Biochemist: Which surface of this recombinase family protein does the nanobody cover?

Target: MIIAYARVSSTDQNVERQIEALKKHGAEKIFVEKKSGVSAIHREEFNHALSFVREGDFFMVEAIDRLGRNYGEVIQTVHTLKEKQVGLMVTSVPLLSEPIGDPL

Starting nanobody: EVQLVESGGGLVQPGGSLRLSCTTSTSISNLYMEGWYRQAPGKQRELVASITDDGGITYADSMKGRFTISRDNARNTVFLEMNNLTTEDTAVYYCNALFSVGFGEYENYWGQGTQVTVSS

Predicted starting complex, target first:
């Protein structure tokens, strides 16, 4: 199953554009994080998406910076996906925008 | 499972008009967003128009105000009215729907597609 995560960014306050890219690349389920005050700090929908994915799934984002707020968080997310045997898809990076044989 | 059924495609001359319909097989409660996408042979699928549950509408820039999306909630149907068609509008048109299944969680569905051919 292809599971996607989207969040608004400073350059794209209209989440539909991110959702469009994710749909186009085959996302079947989409978790959307809307920025709302203090609660956005906890990344509630991001954590739901990570707990939902299982072995053989693909985790899809539009850009690498959706995987975390800094380099350390991005690396931890990639490690978590690898431990779960979940592939990573990044729609803004052509080599990562299609499912490949083995998940990351 | 949600099923989307498109209709209204066909052959039309340049400058002509078509109205596409997409009917959902289930109640549209929890519907977040519907839209129309198209795919020409050898090209990637692209957005044509979308409409949200609160009535927000987005059109792709290339449609130049020629297309109109609307919804009839009583019939679980979304429409795409296409006017002043050109050969560049030839594609398979797909209905798309995004349903809320929880806070911040959505499921994405596609129709089977309907062919639109613009040819003199």
């Amino acid at each position: 199953m292809i599971i996607a995560y989207a969040r608004v960014s400073s350059t794209d306050q209209n989440v539909e554009r991110q959702i469009e890219a994710l749909k186009k690349h085959g996302a079947e389920k989409i978790f959307v994080e809307k920025k709302s005050g203090v609660s956005a700090i906890h990344r509630e929908e991001f954590n739901h998406a990570l707990s939902f994915v299982r072995e053989g799934d693909f985790f899809m984002v539009e850009a690498i910076d959706r995987l975390g707020r800094n380099y350390g968080e991005v690396i931890q997310t990639v490690h978590t996906l690898k431990e779960k045997q979940v592939g990573l898809m990044v729609t803004s990076v052509p080599l990562l925008s299609e499912p490949i044989g083995d998940p990351l | 499972e949600v099923q989307l059924v498109e209709s209204g495609g066909g052959l039309v001359q340049p400058g002509g008009s078509l109205r596409l319909s997409c009917t959902t097989s289930t109640s549209i409660s929890n519907l977040y967003m519907e839209g129309w996408y198209r795919q020409a042979p050898g090209k990637q699928r692209e957005l044509v128009a979308s409409i949200t549950d609160d009535g927000g509408i987005t059109y792709a820039d290339s449609m130049k105000g020629r297309f109109t999306i609307s919804r009839d909630n009583a019939r679980n149907t979304v429409f795409l009215e296409m006017n002043n068609l050109t050969t560049e509008d030839t594609a398979v048109y797909y209905c798309n729907a995004l349903f809320s299944v929880g806070f911040g969680e959505y499921e994405n569905y596609w129709g089977q597609g309907t062919q639109v051919t613009v040819s003199s």

Structural biologist: A helix and the neighbouring strand, whose backbone pairs with the binder's CDR3 loop. The structures and binding effects are all computed, not measured, and may be mistaken. Numbering is sequential along each chain.

Biochemist: Start with binder edits Y32R/L98I/Y106L. Y32 grazes the target helix, L98 rests against target I19 and K23, and Y106 pairs with target I30's backbone and touches V32. If built, would this mutant be predicted to bind better than the start?

Structural biologist: Probably not; it would fall far short. No reliable pose emerges, so contacts can't tell us which edit is responsible.

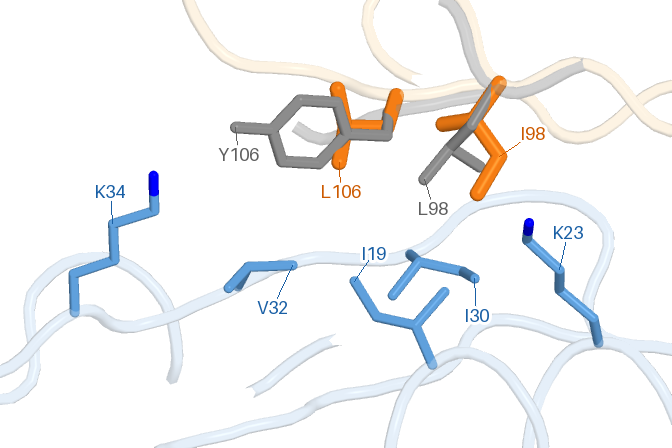
Y106L and L98I overlaid on the earlier pose near target I19, K23, I30 and V32, with old side chains gray, new ones orange and target residues blue. The close-ups each come from a single predicted structure, whose polar contacts are dashed; a bond that most other predictions lack is treated as absent in the text.

Biochemist: M33 touches target E16, G102 has no steady partner, and E107 salt-bridges to target K29. In the model, is M33L/G102R/E107D affinity-enhancing, reducing or neutral?

Structural biologist: Predicted to be enhancing, and it becomes the current lead. R102 hydrogen-bonds to target H48, D107 keeps the bridge, and L33 only brushes target K23. Arginine's reach may explain the gain, though it isn't isolated.

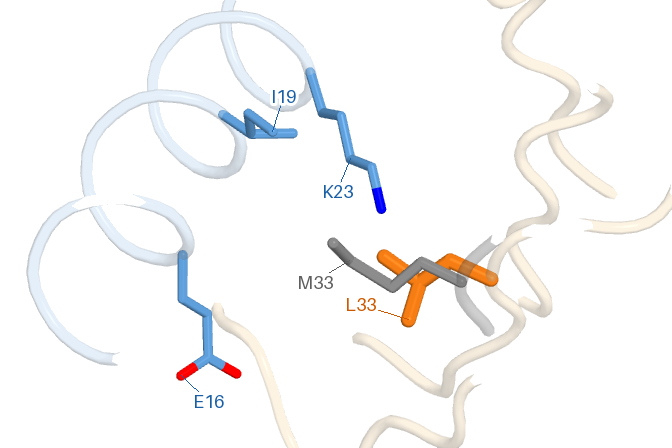
M33L beside target E16, I19 and K23.

Biochemist: Neither I28 nor S100 has a steady target contact. Is I28L/S100T expected to bind worse?

Structural biologist: No, better by prediction, so both edits carry forward. Neither new residue makes steady contact either, leaving the gain unexplained.

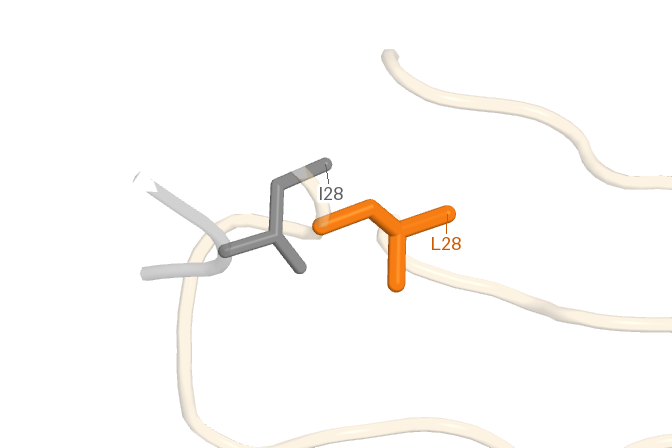
I28L, with the old binder overlaid on the new pose and no target residue nearby.

Biochemist: L33 skims the target helix, while Y106 holds target I30 and V32. Does L33Q/Y106D gain computed affinity?

Structural biologist: No, predicted affinity drops sharply, with no dependable pose. Aspartate may suit the hydrophobic target V32 poorly, but L33Q could contribute.

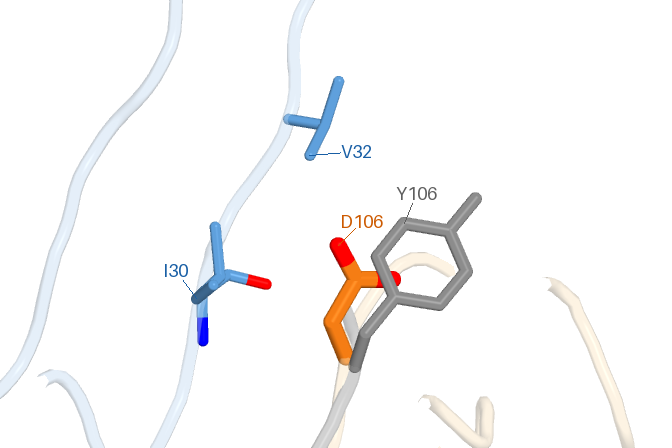
Y106D overlaid on the earlier pose beside target I30 and V32.

Biochemist: T52 lacks a steady partner, R102 now engages target E45 and H48, and D107 bridges to target K29. After T52F/R102G/D107E, how well is it predicted to bind?

Structural biologist: Probably far less well. E107 keeps its bridge and binder F52 grazes target E16, but G102 loses both partners. I suspect the missing arginine, whose charge complements target E45.

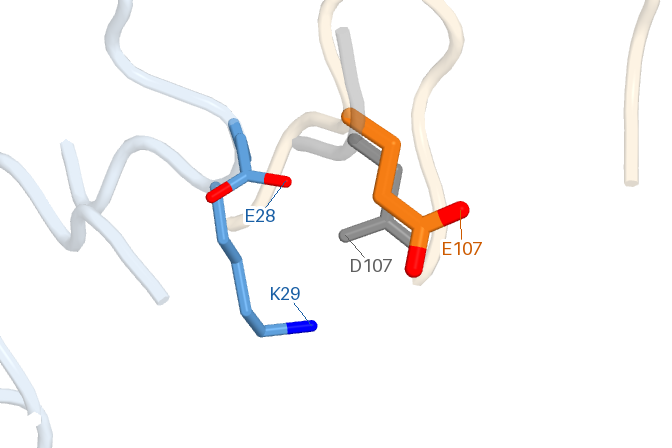
D107E beside target E28 and K29.

Biochemist: Y106 pairs with target I30, and N108 hydrogen-bonds to the backbone of target A27 and E28. Would Y106F/N108R be preferred over the current lead?

Structural biologist: No, the current lead is expected to bind far better. The mutant can't be placed confidently. Long arginine may not reproduce asparagine's short-range bonding, though tyrosine's lost hydroxyl could also matter.

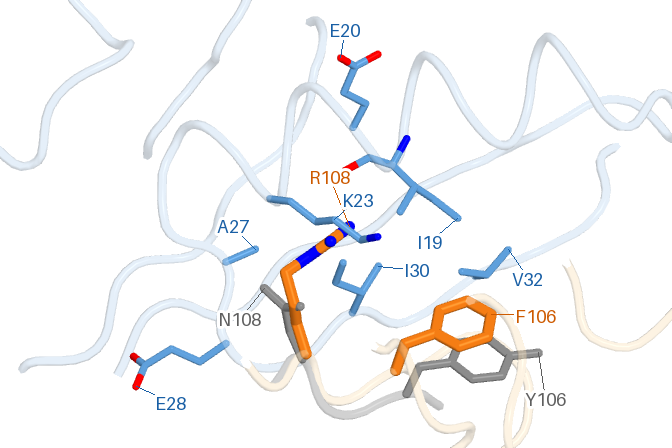
Y106F/N108R overlaid on the earlier pose near target A27, E28, I30 and V32.

Biochemist: S50H/Y106W/N108W changes those same strand-pairing residues, plus S50, which brushes target E16. If built, would it beat the current lead?

Structural biologist: Probably not; it is predicted to trail by a long way. Its pose is uncertain, but three larger rings might crowd the interface.

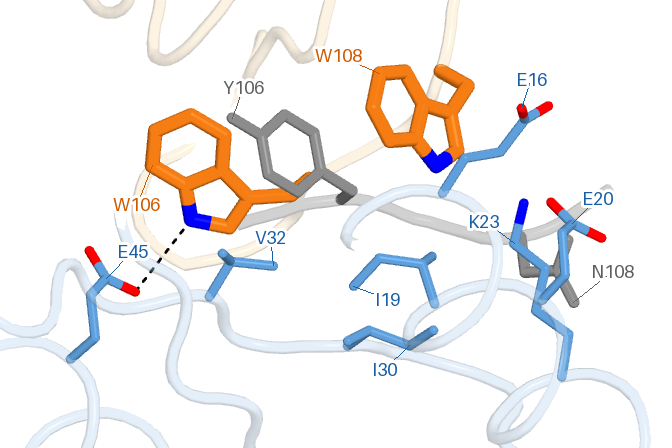
Y106W and N108W near target I19, K23, I30 and V32.

Biochemist: T52 has no steady contact, and F103 just reaches target E45. How would you categorise T52I/F103P?

Structural biologist: Affinity-enhancing in the model, making it the current lead. I52 and Y32 settle against target V15, binder Y37 hydrogen-bonds to target E16, and P103 still grazes target E45. Isoleucine plausibly supplies a hydrophobic partner for valine, while proline may stiffen the loop.

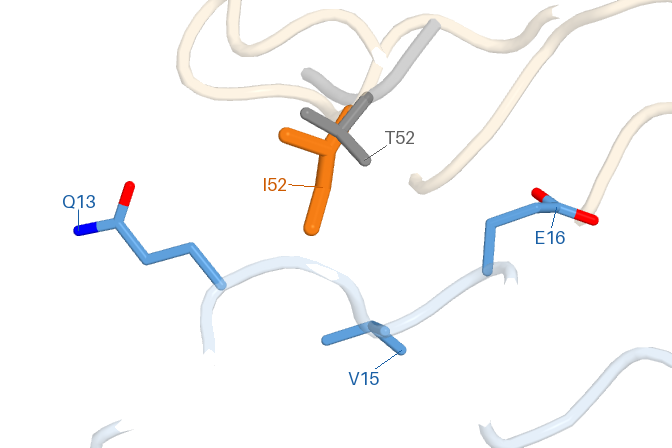
T52I beside target Q13, V15 and E16.

Biochemist: With I52 against target V15 and T58 lacking a steady partner, is I52H/T58L expected to bind worse?

Structural biologist: Yes, far worse by prediction. H52 and Y32 both lose their packing with target V15, while L58 merely skims target Q13. The more polar histidine seems a poor substitute at that hydrophobic spot.

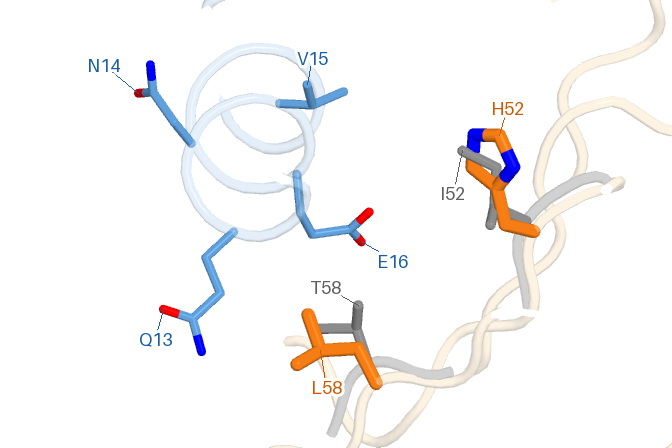
I52H/T58L near target Q13, N14, V15 and E16.

Biochemist: L33 now lies against target E16, and G104 pairs with target V32's backbone. Is L33I/G104K predicted to gain affinity?

Structural biologist: No, computed affinity falls. K104 keeps the backbone bond and adds contact with target E45, but I33 only brushes the helix. Looser packing or losing glycine's flexibility might outweigh that addition.

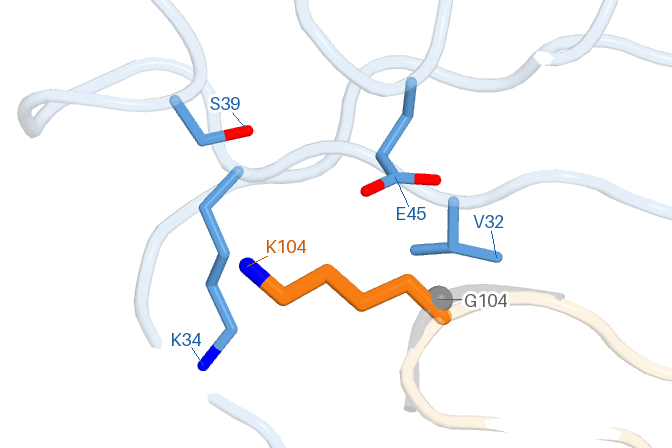
G104K near target V32, K34, S39 and E45.

Biochemist: L31 and D54 make no steady contact, whereas L33 touches target E16. How well is L31I/L33M/D54N expected to bind?

Structural biologist: Probably about as well as the current lead, which stays. I31 and N54 remain unengaged. M33 spreads across target V15, E16 and I19, but binder Y32 loses target V15, so the changes may cancel.

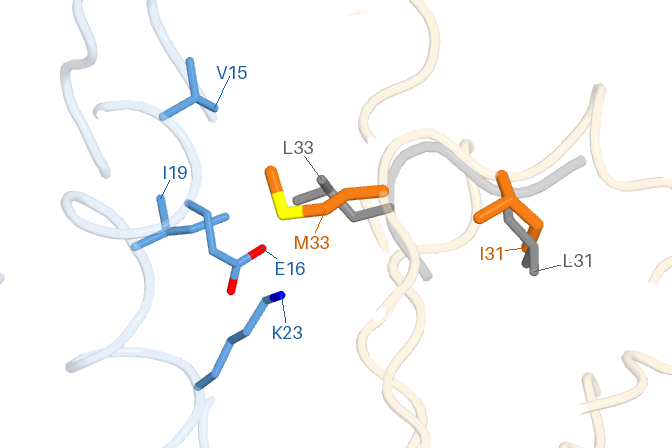
L33M and L31I with target V15, E16, I19 and K23.

Biochemist: L33 meets target E16, T100 has no steady partner, and R102 holds target E45 and H48. Would L33W/T100S/R102G be preferred?

Structural biologist: No, the current lead is predicted to bind better. W33 covers target E16 and I19, but G102 has no partner, and binder Y37 shifts from target E16 to E20 and K23. Losing arginine is again a plausible cost.

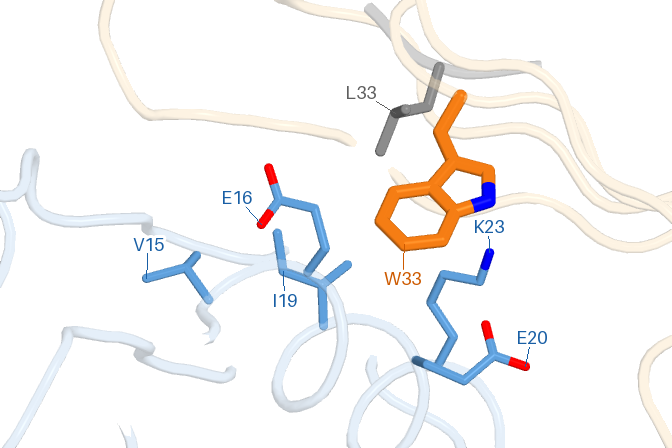
L33W beside target V15, E16, I19, E20 and K23.

Biochemist: S50 rests on target E16, while E105 bridges to target K29 and lies against F31. Would S50N/E105Q, if made, beat the current lead?

Structural biologist: Probably not; as modelled, it falls far short. Q105 retains target F31 but, being neutral, loses the salt bridge. Binder N50, Y37 and L47 all lose target E16. Either loss could matter.

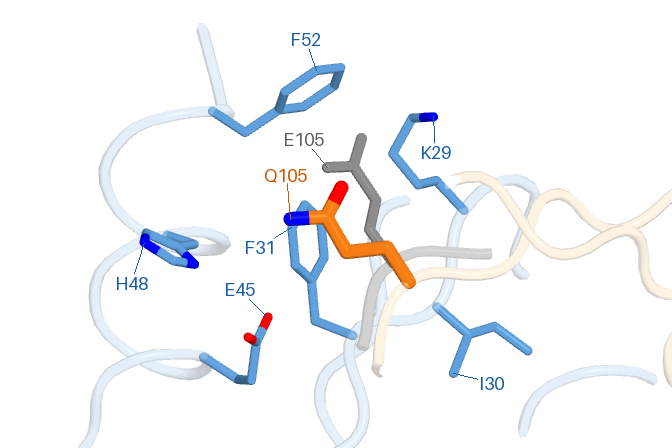
E105Q near target K29, F31, H48 and F52.

Biochemist: Y32 touches target V15, and Y106 engages target I30 and V32. Is Y32I/Y106W enhancing, reducing or neutral?

Structural biologist: Strongly affinity-reducing, as modelled. Without a trustworthy pose, I can only suggest that one or both tyrosines fit in ways other hydrophobic shapes don't.

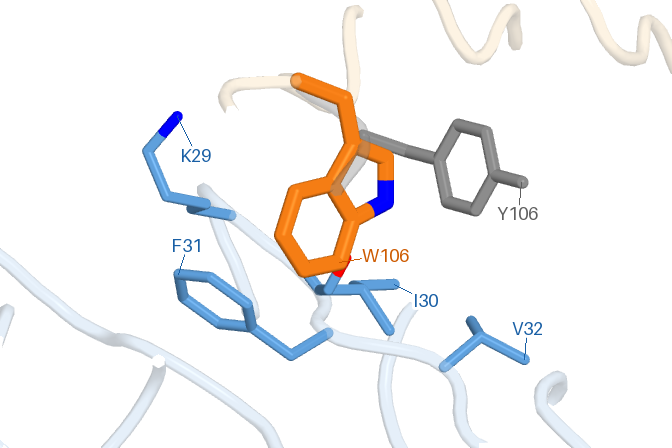
Y106W overlaid on the earlier pose beside target K29, I30, F31 and V32.

Biochemist: T58 has no steady contact, and R102 bonds to target E45 and H48. Is T58S/R102L predicted to bind worse?

Structural biologist: Yes, it's expected to be much worse. S58 gains a hydrogen bond to target E16, but L102 loses both partners and binder Y37 loses helix packing. Leucine, like glycine, apparently can't replace arginine's charge and hydrogen bonding.

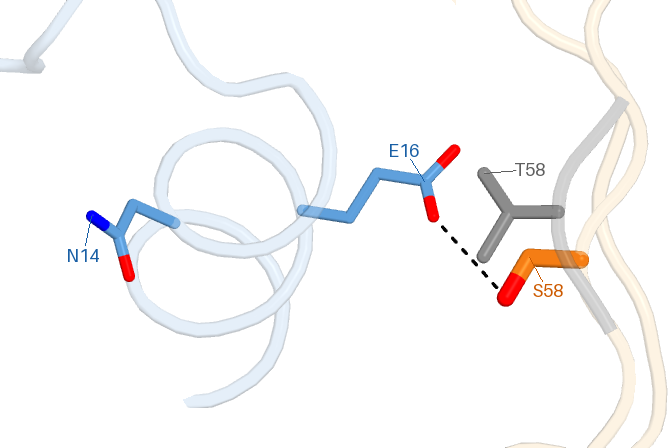
T58S beside target N14 and E16.

Biochemist: L98 lies against target K23, and E105 contacts target K29 and F31. Does L98I/E105R gain modelled affinity?

Structural biologist: No, predicted affinity falls steeply, and no convincing pose appears. Arginine may repel target K29, although L98I also featured in an earlier mutant that fared badly.

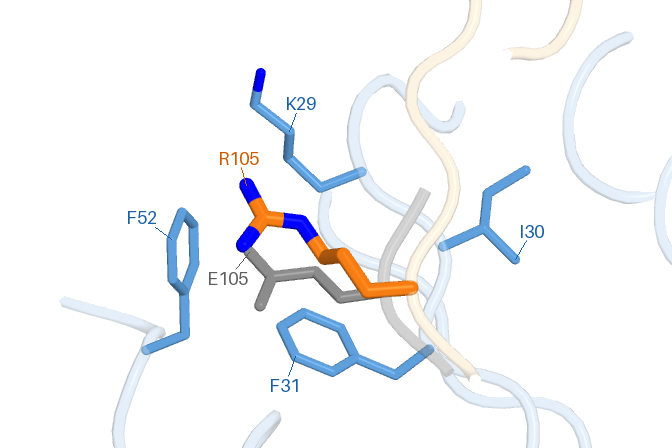
E105R near target K29, I30, F31 and F52.

Biochemist: Which design comes out best overall?

Structural biologist: The one carrying I28L/M33L/T52I/S100T/G102R/F103P/E107D. It is predicted to bind far better than the start, with a confidently modelled interface.

Final nanobody: EVQLVESGGGLVQPGGSLRLSCTTSTSLSNLYLEGWYRQAPGKQRELVASIIDDGGITYADSMKGRFTISRDNARNTVFLEMNNLTTEDTAVYYCNALFTVRPGEYDNYWGQGTQVTVSS

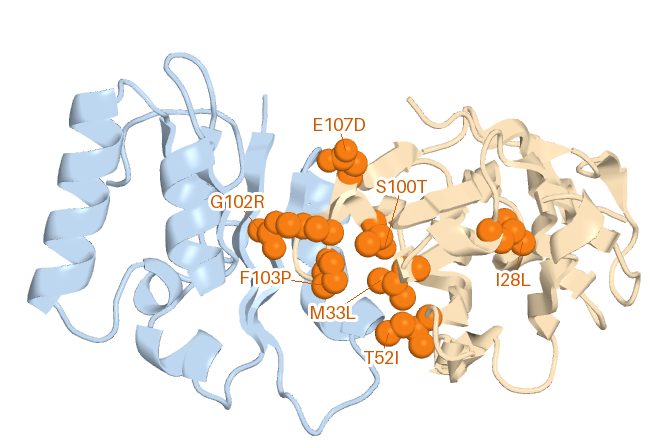
The final complex, with the target pale blue, the binder pale orange and side chains that differ from the start as orange spheres.

Biochemist: So what does this target want from a binder?

Structural biologist: The predictions favor a CDR3 that pairs backbones with the target strand: binder G104, Y106 and N108 against target V32, I30 and E28. Around it they favor complementary charges, with acidic binder residues 105 and 107 for target K29, and arginine at 102 for target E45 and H48.

On the helix, they favor hydrophobic contact from binder I52 and Y32 to target V15. Binder L33, Y37, L47 and S50 surround target E16, while binder N96, L98 and W110 hold target K23.

They argue against removing the charge at binder positions 102 or 105, putting histidine at 52, enlarging N108 or replacing Y106. Every mutant combines edits, however, so each single-position preference remains an inference.